# Fitting a minibinder to a helicase-associated domain

A tryptophan projects from a helix of the target, a helicase-associated domain-containing protein from an Acidobacteriota bacterium. Aliphatic side chains surround it, with arginines, lysines and a short loop nearby. Every structure and binding outcome described here was computed rather than measured.

Target sequence: MQTRPHCTADCTGNKSNGDRLTKIAFVWHLIKEAHKRGIEETRKYRKKHGTANCPVKYITADGYRLGEWQSRIKQRRKKRKLSPKTIKELETLGFEWGKRQESRLKD

Starting binder sequence: SEEEIKKFVKEEAKKEAARNDNWNSVMANVIDRAMDKYLENPDPDDEEFIKKFLEKHIDIFSKVVNKVMAKKKAAKKKKQ

The two are predicted to dock like this:
Amino acid sequence: MQTRPHCTADCTGNKSNGDRLTKIAFVWHLIKEAHKRGIEETRKYRKKHGTANCPVKYITADGYRLGEWQSRIKQRRKKRKLSPKTIKELETLGFEWGKRQESRLKD
Amino acid sequence: SEEEIKKFVKEEAKKEAARNDNWNSVMANVIDRAMDKYLENPDPDDEEFIKKFLEKHIDIFSKVVNKVMAKKKAAKKKKQ
Repeated sequence: MQTRPHCTADCTGNKSNGDRLTKIAFVWHLIKEAHKRGIEETRKYRKKHGTANCPVKYITADGYRLGEWQSRIKQRRKKRKLSPKTIKELETLGFEWGKRQESRLKD
Repeated sequence: SEEEIKKFVKEEAKKEAARNDNWNSVMANVIDRAMDKYLENPDPDDEEFIKKFLEKHIDIFSKVVNKVMAKKKAAKKKKQ
């Protein structure tokens, strides 16, 4: 059986084991950039709307689902799975962690 | 267990692919959800834990997401 993509090396895909390290690096890059993007879009939202917290269904003009990102970030904070650096960056923007957070308790 | 995470990744990839055509976005979101479930510290600022997690499971992520995206493309053609 002859295939249109009659390529020698890439026909099996498994020869990309060297590419395994490349995939890890690329995927790591995607994860880092998505995180940076969420913070930047939060900053833009605050500048435009006066508050850092957007609706859960909010999507930026170019398709970034910021509302879902913020929801996941709140869940990570609640589970104590959010780094101090990220917490600081968002609190500097005035980001609120939710009504049940002690941010309003004046303590 | 690897079989447990493989099932999880498959289900999350199906959900994400239903609303997203971008492979990069599907991959990033699926992995983010897997990190939330299986990794104690999923914040990208903690590079070491995430890289170890990726090194352990990257073949599952890429294989499963590629299959799901390929099935999506094939299903799109069935409307002819």

In the starting model, the 80-residue binder laid helix 3 against target Ile24, Val27, Trp28 and Ile31. Helix 2 reached target Arg72 and Arg76, and the intervening loop met target His35 and Ser83. Each variant was made from, and compared with, the best design so far.

## 1. Leu54 to Met

Changing binder Leu54 to Met was predicted to impair binding. In helix 3, leucine had touched target Val27, Trp28 and Ile31. Methionine reached Ile24 but lost Ile31, suggesting that an unbranched chain fitted this hydrophobic patch less well.

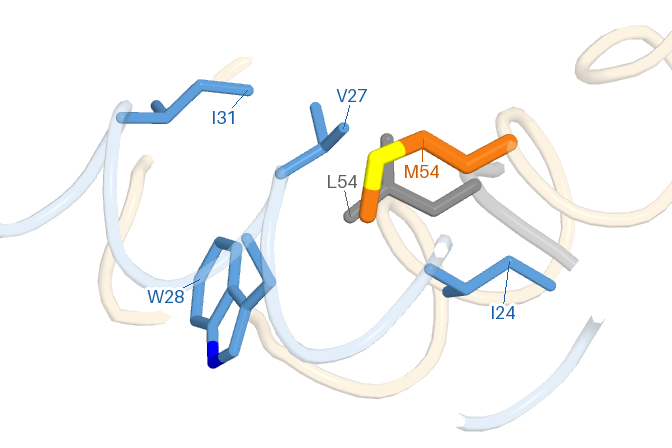
Leu54 to Met, with the old side chain gray, the new one orange, and target Ile24, Val27, Trp28 and Ile31 blue. These views use one predicted model apiece and draw its polar contacts as dashes; a bond that most other predictions lack is treated as absent in the text.

## 2. Leu54 to Ile

Mutating Leu54 to Ile left the ranking essentially unchanged. Isoleucine kept leucine's contacts and added target Ile24, so either branched side chain appeared suitable. Leucine stayed.

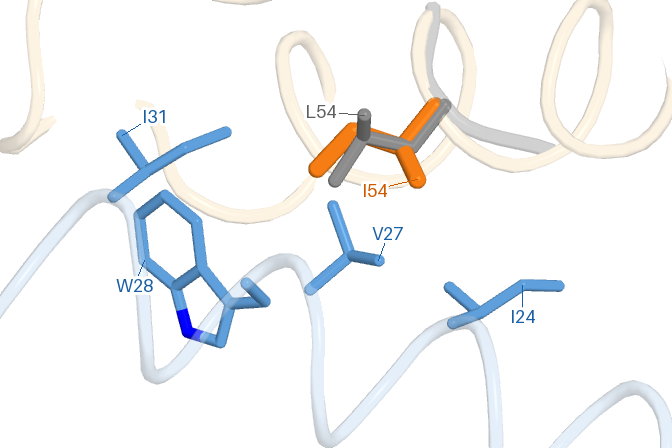
Leu54 to Ile beside target Ile24, Val27, Trp28 and Ile31.

## 3. Pro42 to Lys, Asp46 to Ser

The loop variant combining Pro42 to Lys and Asp46 to Ser ranked about the same and was not kept. Proline had rested against target Arg76 and Lys81, whereas lysine only grazed Lys81. Neither residue at position 46 made a lasting contact.

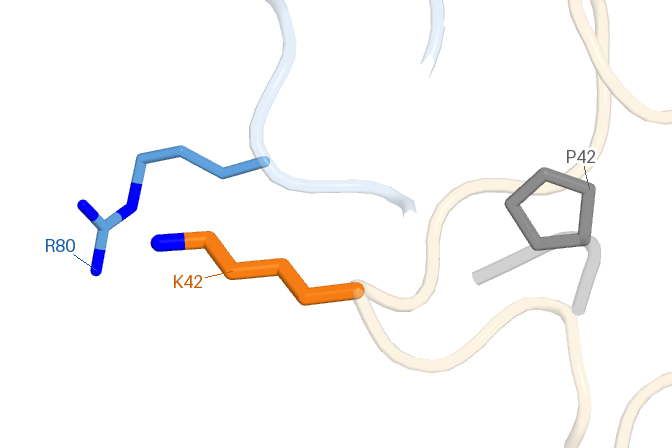
Pro42 to Lys near target Arg80, with the old binder superimposed on the new pose.

## 4. Leu39 to Glu, Pro44 to Glu

Together, Leu39 to Glu and Pro44 to Glu ranked lower. Loop position 39 kept its backbone hydrogen bond to target Lys81. Glu44 retained proline's contact with target His35 and added a salt bridge to Arg76 and hydrogen bonds to Ser83 and Thr86. These gains did not explain the decline.

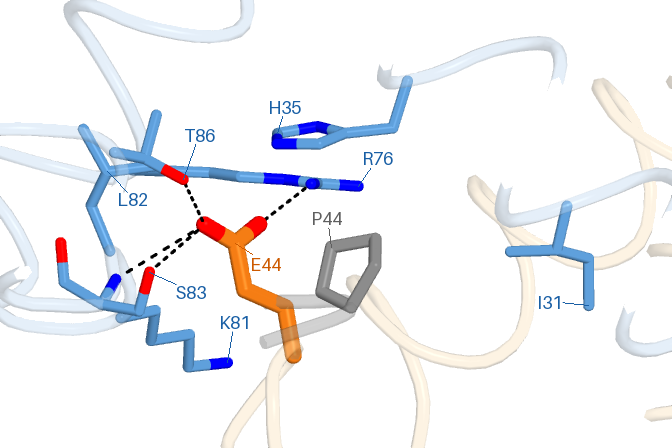
Pro44 to Glu among target His35, Arg76, Leu82, Ser83 and Thr86.

## 5. Pro44 to Val, Asp46 to Asn

Pairing Pro44 to Val with Asp46 to Asn was predicted to improve binding, and both were carried forward. Where proline had touched only target His35, valine also reached Trp28 and Lys32. Position 46 still had no steady partner. Broader nonpolar packing may have helped, although neither mutation was tested alone.

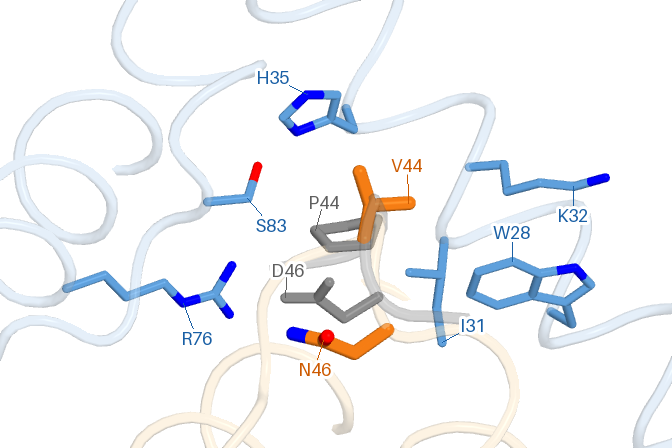
Pro44 to Val and Asp46 to Asn, with target Trp28, Lys32 and His35.

## 6. Asn20 to Gln

The mutation Asn20 to Gln lowered the ranking. Neither amide at this loop position touched the target consistently, so the contacts offered no explanation.

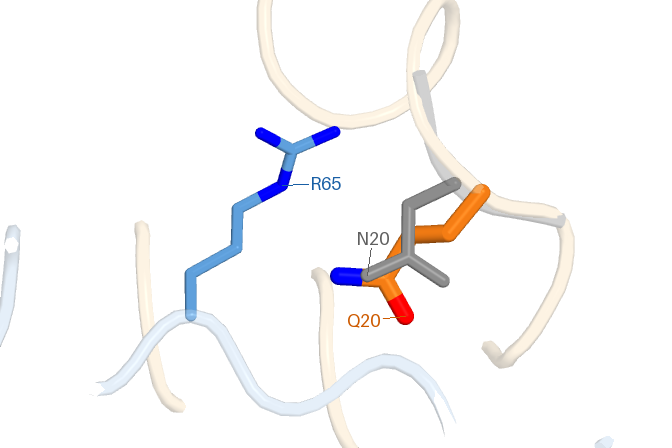
Asn20 to Gln near target Arg65.

## 7. Ile50 to Phe

Changing Ile50 to Phe was predicted to impair binding severely. Both residues leaned on target Trp28 from helix 3, but binder Asp43 lost target Leu82, and binder Val44 lost target Lys32. The bulky ring may have disturbed the neighboring loop.

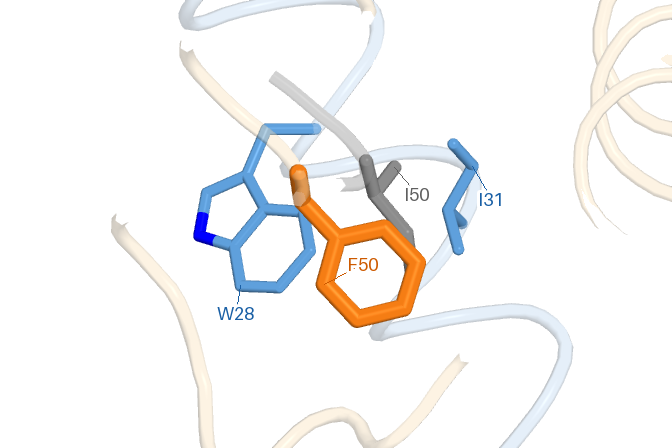
Ile50 to Phe beside target Trp28 and Ile31.

## 8. Asn24 to Thr, Pro42 to Val

With Asn24 to Thr and Pro42 to Val, the variant ranked far lower. In helix 2, position 24 kept target Leu30 but lost Phe26, while position 42 kept target Arg76 but lost Lys81. Either loss of packing could have contributed.

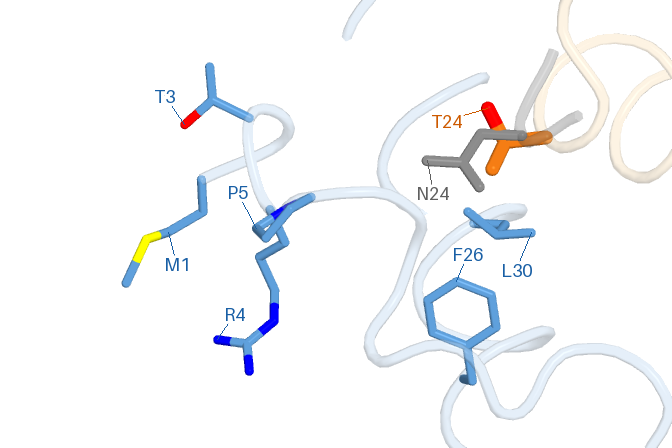
Asn24 to Thr with target Phe26 and Leu30.

## 9. Ser62 to Met

The Ser62 to Met variant ranked higher and became the best design so far. In helix 3, serine had touched and hydrogen-bonded to target Lys23. Methionine kept only the packing, perhaps making better use of the lysine's hydrocarbon stem.

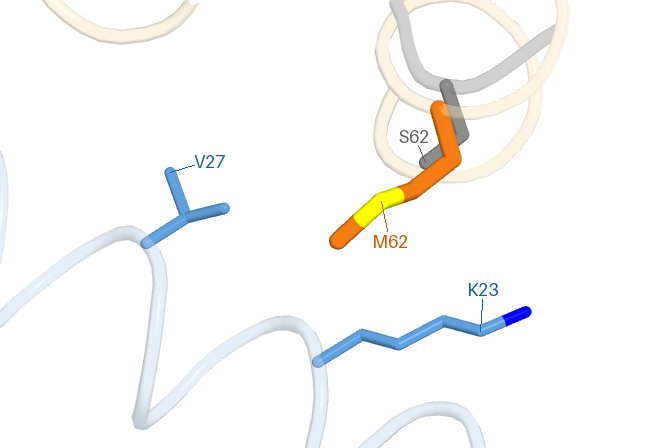
Ser62 to Met beside target Lys23 and Val27.

## 10. Lys15 to Arg, Ile50 to Val

Combining Lys15 to Arg with Ile50 to Val was predicted to impair binding. Position 15, in helix 1, had no persistent target contact before or after. Valine still met target Trp28 but, being smaller, may have covered it less well, though its effect was not isolated.

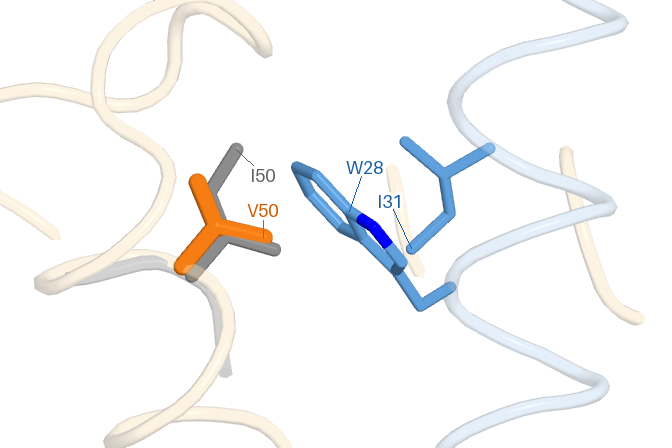
Ile50 to Val beside target Trp28 and Ile31.

## 11. Val44 to Leu

Mutating Val44 to Leu gave a lower rank. Leucine kept target Trp28 and His35 but exchanged Lys32 for Ile31. Next door, binder Asp43 lost its contacts with target Leu82 and Thr86, suggesting that the longer side chain nudged the loop aside.

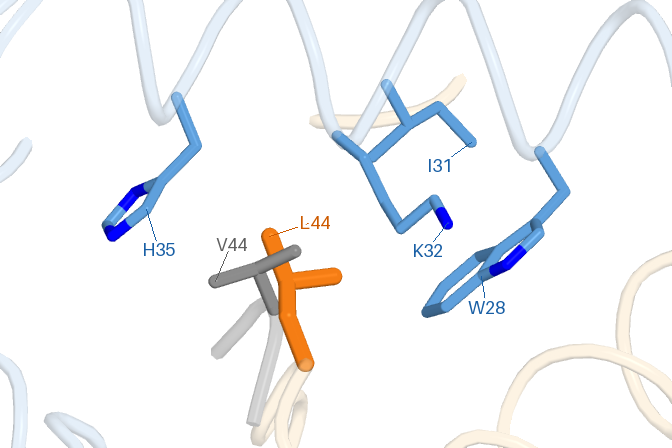
Val44 to Leu among target Trp28, Ile31, Lys32 and His35.

## 12. Asp32 to Thr, Asp45 to Glu

Asp32 to Thr with Asp45 to Glu ranked higher, and both mutations were kept. In helix 2, threonine packed against target Arg72, giving up aspartate's salt bridges to Arg72 and Arg76. In the loop, glutamate retained target Ser83 and Lys85 and formed a salt bridge with the latter, plausibly through its longer reach. Either mutation could have supplied the gain.

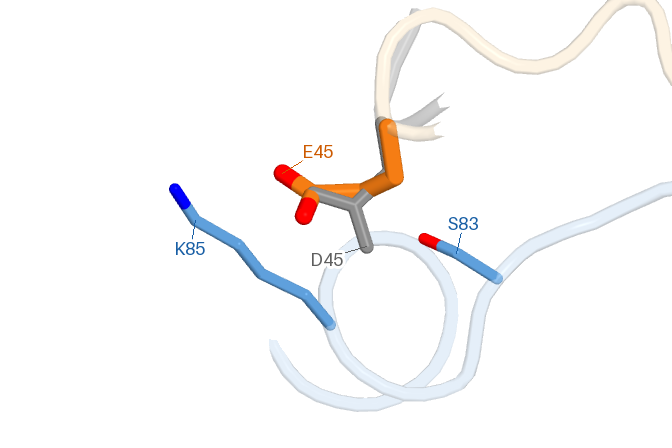
Asp45 to Glu beside target Ser83 and Lys85.

## 13. Leu39 to Glu

On its own, Leu39 to Glu was predicted to impair binding greatly. Both residues merely brushed target Lys81, but binder Thr32 lost target Arg72, and binder Pro42 lost target Arg76. The charge may have unsettled the loop, which could also account for variant 4.

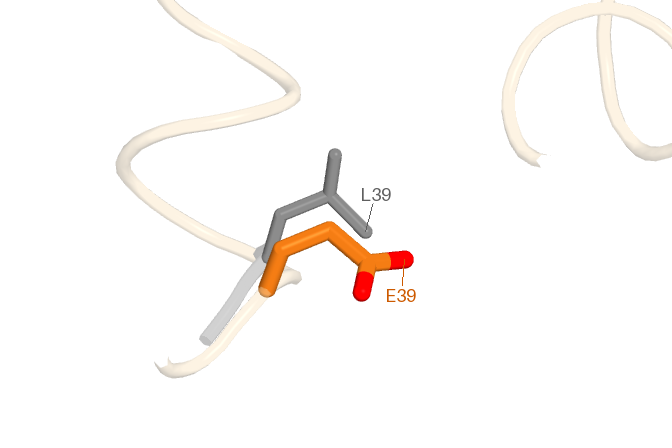
Leu39 to Glu, with no target residue near enough to draw.

## 14. Thr32 to Ser, Glu40 to Gln

Introducing Thr32 to Ser and Glu40 to Gln made no clear difference to the ranking, and neither was retained. Serine replaced packing against target Arg72 with hydrogen bonds to Arg72 and Arg76, possibly an even trade. Loop position 40 stayed at the fringe of target Lys81.

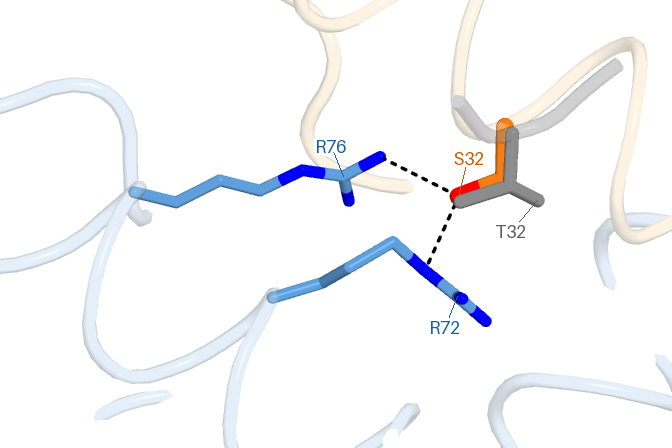
Thr32 to Ser beside target Arg72 and Arg76.

## 15. Met27 to Glu, Ala28 to Glu

The variant carrying Met27 to Glu and Ala28 to Glu ranked far lower. In helix 2, methionine had rested on target Leu30, while alanine skimmed Leu30 and Ala34. The new complex could not be modelled reliably, perhaps because adjacent charges suited this nonpolar surface poorly.

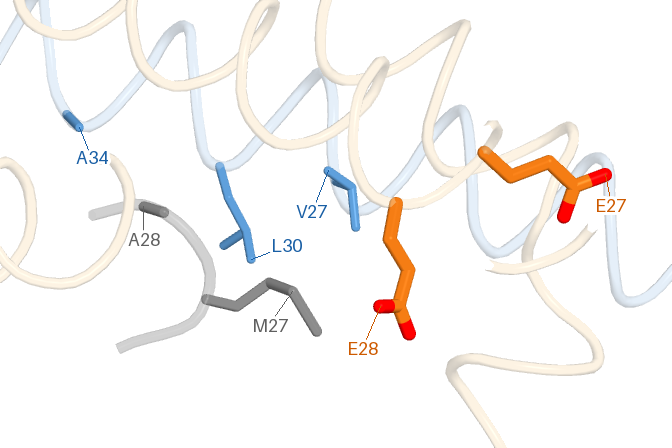
Met27 to Glu and Ala28 to Glu, superimposed on the earlier pose, near target Val27, Leu30 and Ala34.

## 16. Glu47 to Lys, Ile50 to Lys

Glu47 to Lys together with Ile50 to Lys was predicted to impair binding sharply. Both helix 3 positions still touched target Trp28, but the binder shifted, and its Met35 lost target Ile31. Added positive charge near a basic target, or the loss of isoleucine's hydrophobic shape, may have been responsible.

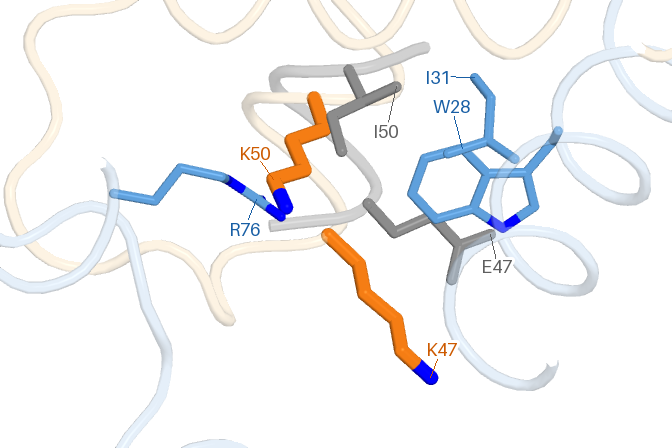
Glu47 to Lys and Ile50 to Lys, with target Trp28, Ile31 and Arg76.

## 17. Arg19 to Lys, Leu54 to Gln

Changing Arg19 to Lys and Leu54 to Gln produced a much lower rank. In helix 1, arginine had touched target Arg65 and formed a salt bridge with Glu68, while leucine had covered the patch around target Trp28. No dependable placement emerged for the variant. Burying a polar amide was a plausible cause, although the lysine may have contributed.

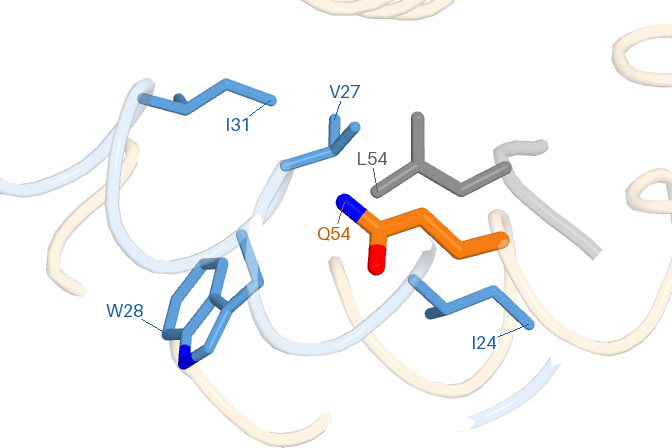
Leu54 to Gln with target Ile24, Val27, Trp28 and Ile31.

## The resulting design

Variant 12 was the best overall and ranked far higher than the start, with a confidently predicted interface. It carried Asp32 to Thr, Pro44 to Val, Asp45 to Glu, Asp46 to Asn and Ser62 to Met.

Final binder sequence: SEEEIKKFVKEEAKKEAARNDNWNSVMANVITRAMDKYLENPDVENEEFIKKFLEKHIDIFMKVVNKVMAKKKAAKKKKQ

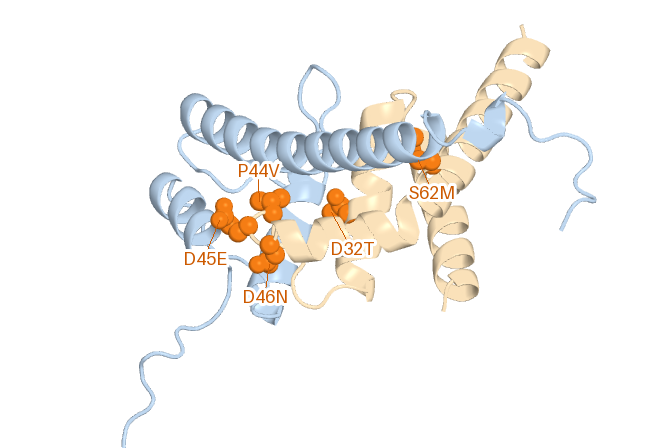
The final complex, with the target pale blue, the binder pale orange and the mutated side chains as orange spheres.

## What this target wants

The predictions favored branched aliphatic side chains around target Trp28: Ile at binder position 50, Leu or Ile at 54, and Val rather than Leu at 44. Binder Ile58, never varied, and Met62 extended this packing to target Lys23.

Around that core, the favored design paired binder Arg19 with target Glu68, binder Asp36 with target Arg76, binder Asp43 with target Ser83 and Thr86, and binder Glu45 with target Lys85. A small hydroxyl-bearing residue was accommodated at binder position 32.

The predictions disfavored an aromatic ring at binder position 50, Met at 54, and, despite little direct contact, Gln at 20 and Glu at 39. Paired mutations also argued against charged or polar residues at positions 27, 28, 50 and 54, which faced the target's hydrophobic surface.